# Reading an antibody interface on a small UPF0235 protein

The surface this antibody Fv covers includes both ends of the target chain, a pair of phenylalanines at the end of a helix, and a neighbouring strand and turn. The target is UPF0235 protein ENX16_02505, from a candidate division WOR-3 bacterium. Every structure and change in binding here is predicted, not measured.

Target sequence: MRITVRVKPNSRAEGITGNPDGSLTISVKAPPVAGAANEAVVSLLARFFQVPKSSIRLVRGGRSRLKVFEVGS

Starting Fv: VH: QVQLVQSGAEVKKPGASVKVSCKASGYTFTDYAISWVRQAPGQGLEWMGVIYRGGVTRYAQKLQGRVTMTTDTSTSTAYMELRSLRSDDTAVYYCARLEKLQAVVWGQGTTVTVSS VL: DIQMTQSPSSLSASVGDRVTITCRASEDINKFLSWYQQKPGKAPKLLIYAASSLQTGVPSRFSGSGSGTDFTLTISSLQPEDFATYYCQQYDPLYTFGQGTKLEIK

Numbering is sequential along each chain, with no antibody scheme. Binder residues are labelled heavy or light, and each design is built from the incumbent, the best so far.

## The target's termini and the turn at Gly22

The first design combines heavy Arg58 to Gln with light Phe32 to Trp. The arginine lies against target Gly22 and hydrogen-bonds to its backbone, while the phenylalanine rests on target Met1, Arg2 and Glu70. Basically, the pair pushes predicted binding upward, and this becomes the incumbent.

The glutamine keeps the backbone bond. The tryptophan covers target Met1, Glu70 and Gly72 and hydrogen-bonds to Glu70, which a phenylalanine ring cannot do. That plausibly helps, though neither replacement can take sole credit.

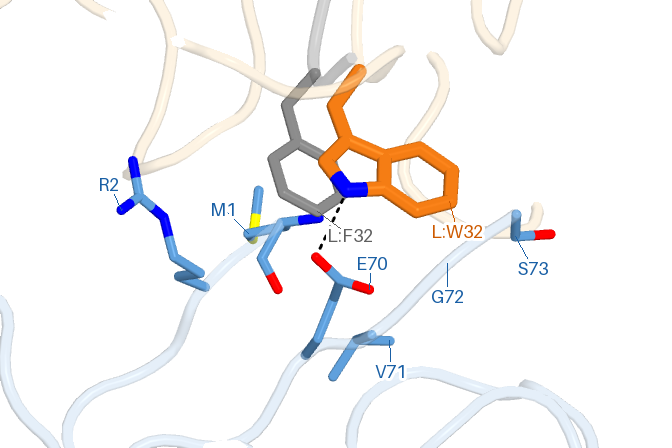
Light Phe32 (gray) to Trp (orange), with target Met1, Arg2 and Glu70 through Ser73 in blue. Only one of the repeated predictions is pictured each time, with dashes for its possible hydrogen bonds; a bond that most other predictions lack is treated as absent in the text.

Next comes light Asp92 to Asn. The aspartate touches target Met1, makes a salt bridge with Arg2 and a hydrogen bond to its backbone, and sits near the like-charged Glu70. If this replacement is made, the binder is expected to bind about equally well, so the aspartate stays. Asparagine keeps the packing and hydrogen bond; perhaps relief from repulsion offsets the lost salt bridge.

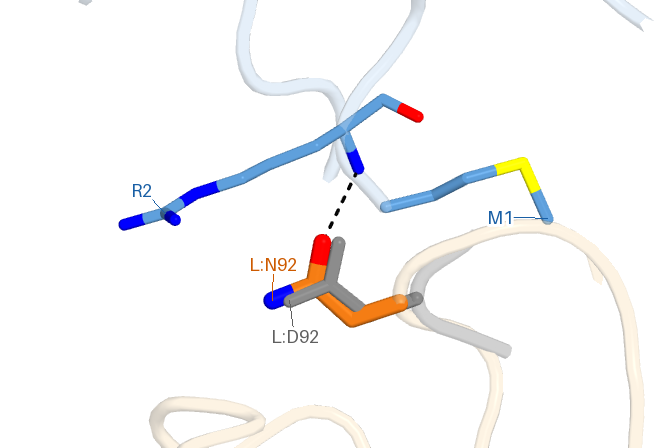
Light Asp92 to Asn, beside target Met1 and Arg2.

Light Tyr95 to Leu changes a CDR-L3 ring that leans on target Met1. In this model, it appears to leave the binder far worse at binding, and it is dropped. No reliable bound structure emerges, so I can only infer that leucine cannot match the ring's broad face against methionine.

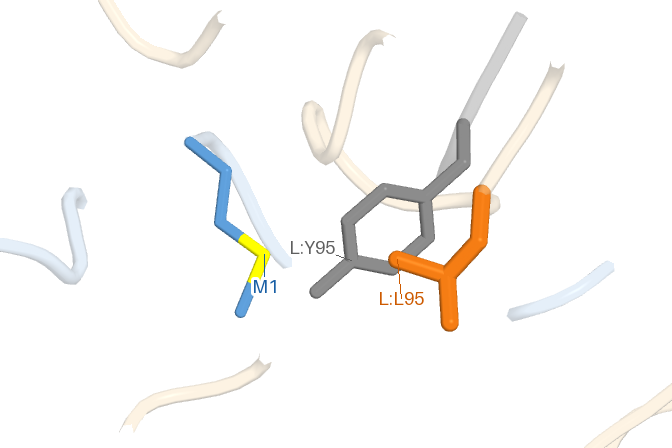
Light Tyr95 to Leu, beside target Met1.

## The helix end and CDR-L3

Another design pairs heavy Asp31 to Arg with heavy Tyr52 to Leu. The CDR-H1 aspartate grazes target Gln50, and the CDR-H2 tyrosine sits against target Phe48 and Phe49. Basically, these push computed binding sharply downward, and neither is kept. The complex is too uncertain to read. Lost aromatic packing is a reasonable suspect, but so is the bulky new positive charge.

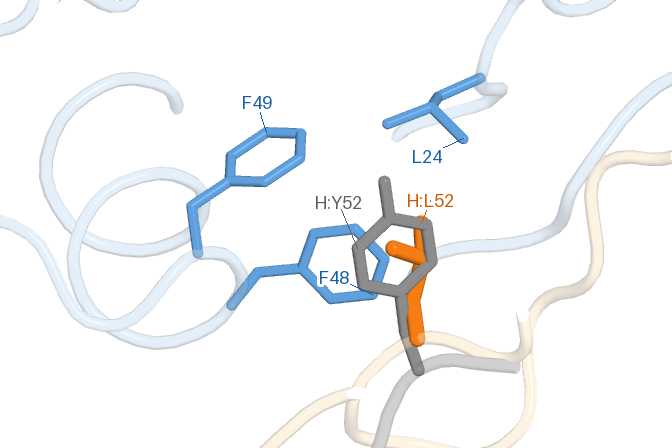
Heavy Tyr52 to Leu, laid onto the incumbent's pose, with target Leu24, Phe48 and Phe49.

Light Leu94 to Ala trims a side chain that only brushes target Met1 and Gly22. With this replacement, the binder is predicted to bind worse, so leucine stays. Alanine has no steady contact, and other contacts disappear too: heavy Gln58 with target Gly22, heavy Gln64 with target Pro20, and light Tyr91 with target Met1. The leucine may help position its surroundings.

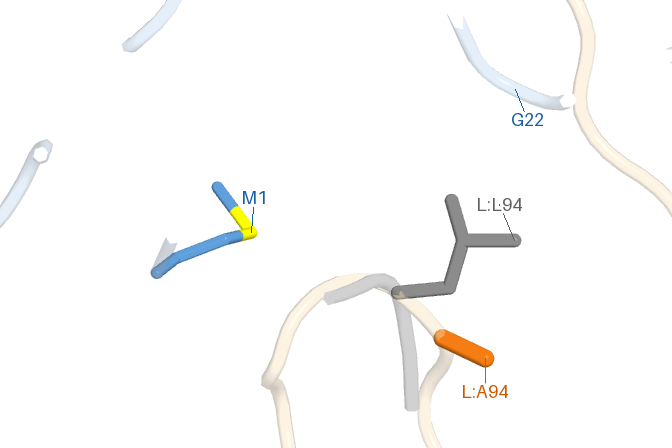
Light Leu94 to Ala, near target Met1 and Gly22.

Now take heavy Asp31 to Tyr with heavy Arg53 to Ile. The aspartate skims target Gln50; the arginine lies on target Phe48 and hydrogen-bonds to the backbone of Arg47. In this model, the pair leaves binding about where it was, and the incumbent stands. Tyrosine hardly reaches Gln50 either, while isoleucine still meets Phe48, suggesting the hydrogen bond is dispensable.

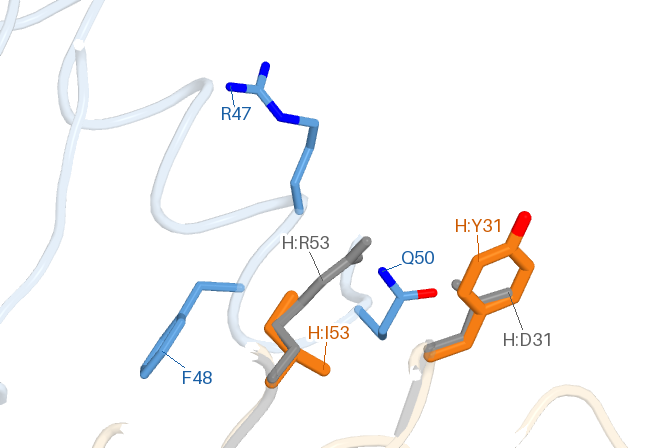
Heavy Arg53 to Ile and heavy Asp31 to Tyr, with target Arg47, Phe48 and Gln50.

Light Pro93 to Gln alters a residue in glancing contact with target Arg2. Basically, it pushes modelled binding upward and is carried forward. Glutamine touches Arg2 just as lightly, but neighbouring light Asp92 gains a backbone-to-backbone hydrogen bond with it, while heavy Gln64 and light Tyr91 lose contacts. Removing proline's constraint probably lets the loop align with the target's first strand.

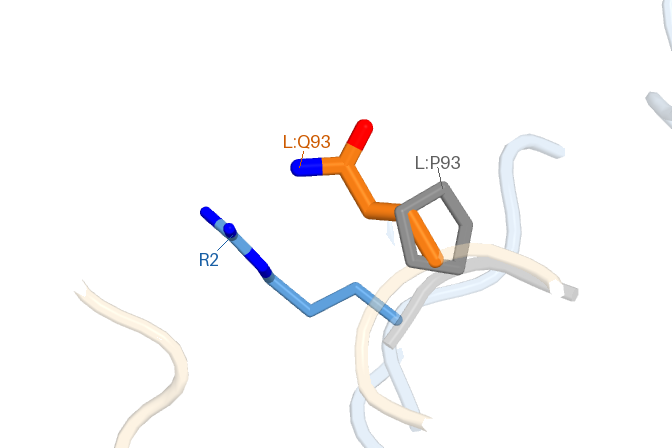
Light Pro93 to Gln, beside target Arg2.

The next design makes heavy Arg53 to Glu and light Asp92 to Phe. The arginine contacts target Arg47 and Phe48, and the aspartate holds target Arg2 through both backbone and charge. If both are made, the binder is expected to bind far worse, and they are discarded. There is no trustworthy pose to inspect. An acid may be unwelcome at a helix's partially negative C-terminal end, the ring may crowd Arg2, or both.

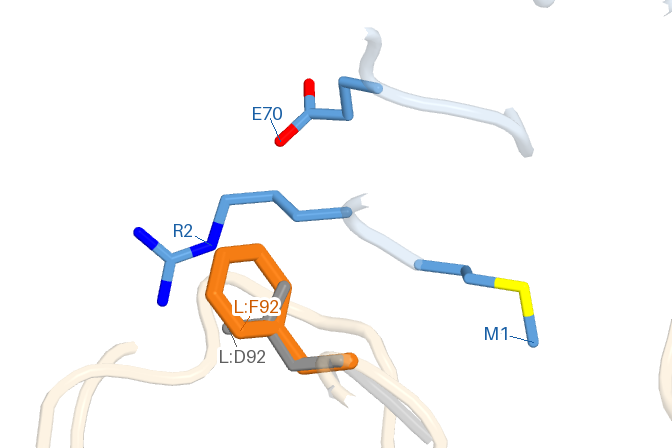
Light Asp92 to Phe, laid onto the incumbent's pose, with target Met1, Arg2 and Glu70.

## The rings around target Met1

Light Tyr91 to Met replaces a ring that now scarcely meets target Met1. In this model, it appears to leave the binder worse at binding, so tyrosine remains. Methionine makes the same faint contact, and the contacts do not explain the loss.

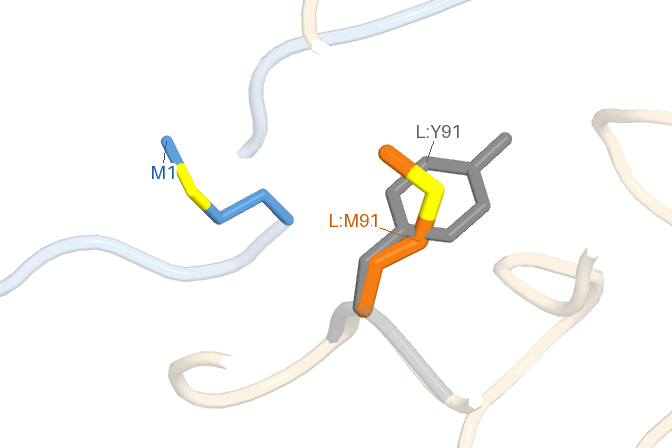
Light Tyr91 to Met, near target Met1.

Light Trp32 to Tyr changes the CDR-L1 ring that spans target Met1, Glu70, Gly72 and Ser73 and hydrogen-bonds to Glu70. Basically, predicted binding goes nowhere, and tryptophan stays. Tyrosine gives up Gly72 but keeps the rest, including the bond. Either aromatic hydrogen-bond donor seems to serve.

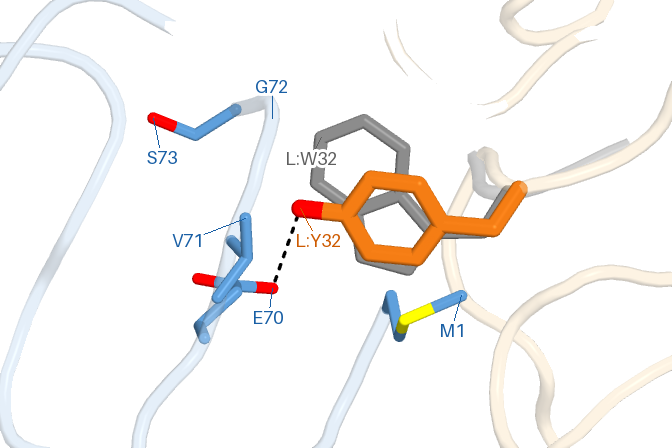
Light Trp32 to Tyr, with target Met1 and Glu70 through Ser73.

## The CDR-H2 face

Heavy Tyr52 to Leu now comes alone, removing the ring against target Phe48 and Phe49. If it is made, the binder is predicted to bind worse, so it is not kept. Leucine reaches only Phe49, and heavy Val56 loses target Thr17. New hydrogen bonds from the CDR-H1 backbone to target Gln50 apparently cannot replace that packing. The drop is milder than with heavy Arg31 included, hinting that the arginine added harm, although the incumbents differ.

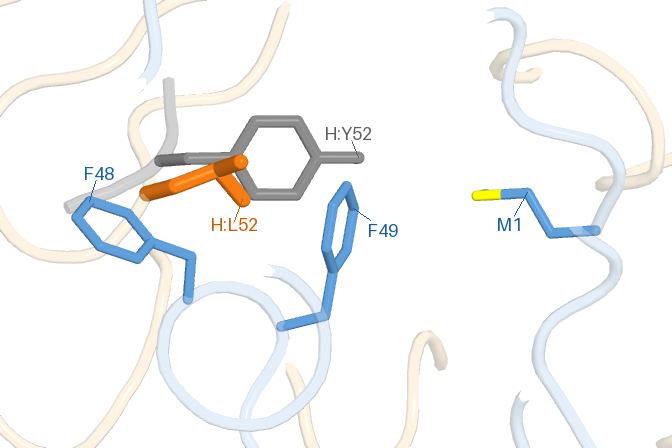
Heavy Tyr52 to Leu, with target Met1, Phe48 and Phe49.

Heavy Arg53 to Tyr revisits the side chain on target Phe48 and the Arg47 backbone. In this model, the binder appears no better or worse at binding, and arginine remains. Tyrosine loses the hydrogen bond and only grazes Phe48, so these contacts probably contribute little.

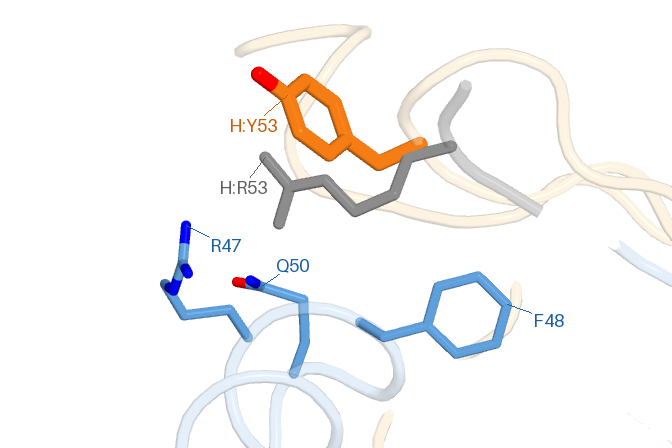
Heavy Arg53 to Tyr, with target Arg47, Phe48 and Gln50.

Heavy Gln58 to Phe replaces the amide bonded to the backbone of target Gly22. Basically, this pushes computed binding upward and gives a new incumbent. The ring spreads over target Gly18, Gly22, Ser23 and Leu24. Glycines leave the backbone accessible, and burying that surface is likely worth more than a hydrogen bond that water could also supply.

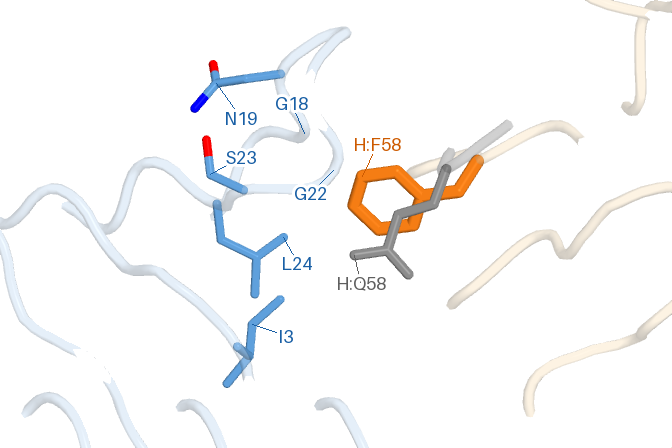
Heavy Gln58 to Phe, with target Ile3, Gly18, Asn19 and Gly22 through Leu24.

## Around target Arg2 and Glu70

Light Asp92 to Met with light Gln93 to Glu moves the negative charge one position along. The aspartate salt-bridges and hydrogen-bonds to target Arg2, which the glutamine merely brushes. If both are made, the binder is expected to bind worse, and the incumbent holds.

Glutamate takes over the salt bridge and methionine keeps the backbone pairing. However, the aspartate's additional bond to the Arg2 backbone is gone, and light Trp32 loses target Met1. A salt bridge alone seems insufficient, though the two replacements cannot be separated.

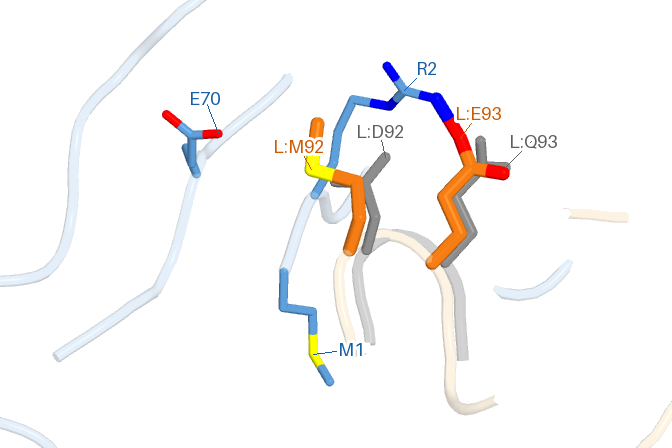
Light Asp92 to Met and light Gln93 to Glu, with target Met1, Arg2 and Glu70.

Light Trp32 to Ser with light Asp92 to Val changes both the ring across the target's termini and the acid on target Arg2. In this model, the pair leaves the binder far worse at binding and is set aside. Serine hardly reaches the target, and valine keeps the backbone pairing without the polar side-chain contacts. Light Asn30 and Lys31 also lose their bonds to target Glu70 and Ser73. The whole patch seems to loosen, with either replacement possibly responsible.

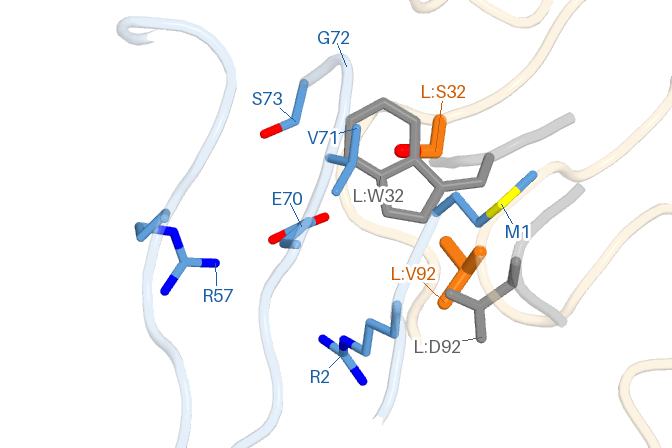
Light Trp32 to Ser and light Asp92 to Val, with target Met1, Arg2, Arg57 and Glu70 through Ser73.

## The target's glycine patch and Gln50

Heavy Phe58 to Leu changes the ring over target Gly18, Gly22, Ser23 and Leu24. Basically, predicted binding hardly moves, and phenylalanine stays. Leucine covers all but Ser23, suggesting that hydrophobic coverage matters more here than aromaticity.

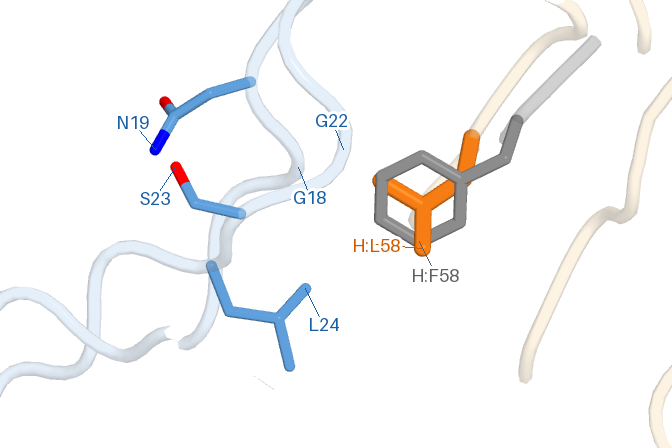
Heavy Phe58 to Leu, with target Gly18, Asn19 and Gly22 through Leu24.

Heavy Asp31 to Ser removes a charge at the fringe of target Gln50. If it is made, the binder is expected to bind about equally well, so aspartate stays. Serine's contact is just as slight, consistent with a peripheral position.

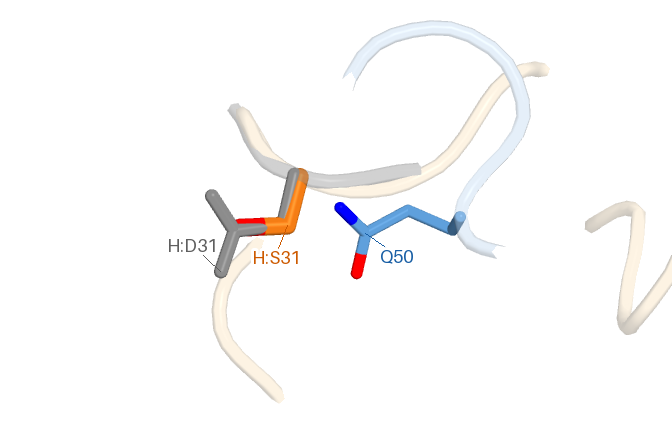
Heavy Asp31 to Ser, near target Gln50.

## The whole interface

The best design carries heavy Arg58 to Phe, light Phe32 to Trp and light Pro93 to Gln, and is predicted to bind far better than the starting Fv.

Final Fv: VH: QVQLVQSGAEVKKPGASVKVSCKASGYTFTDYAISWVRQAPGQGLEWMGVIYRGGVTFYAQKLQGRVTMTTDTSTSTAYMELRSLRSDDTAVYYCARLEKLQAVVWGQGTTVTVSS VL: DIQMTQSPSSLSASVGDRVTITCRASEDINKWLSWYQQKPGKAPKLLIYAASSLQTGVPSRFSGSGSGTDFTLTISSLQPEDFATYYCQQYDQLYTFGQGTKLEIK

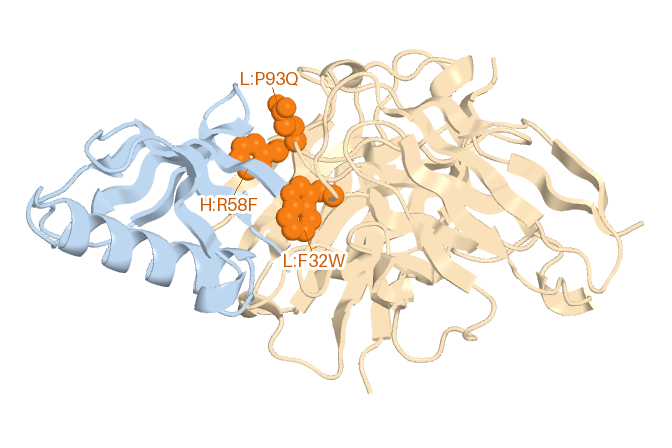
The final complex, with the target pale blue, the binder pale orange and side chains that differ from the start as orange spheres.

At the target's termini, the predictions favor light Tyr95 against Met1 and an aromatic hydrogen-bond donor, Trp or Tyr, at light 32 facing Glu70. Beside target Arg2, they favor a small polar Asp or Asn at light 92, and Gln over Pro at light 93. On the heavy side, they favor Tyr52 across target Phe48 and Phe49, and a hydrophobic Phe or Leu at heavy 58 over the glycine patch. Heavy Leu101 nestles against target Met1, Phe49 and Val71, but its importance is untested.

Heavy 31 and 53 tolerate several neutral side chains. The predictions discourage charge reversals there and hydrophobic residues at light 92, although that evidence comes only from paired replacements. They also argue against leucine at heavy 52 or light 95, and for keeping light Tyr91 and Leu94, which seem to matter despite scarcely touching the target.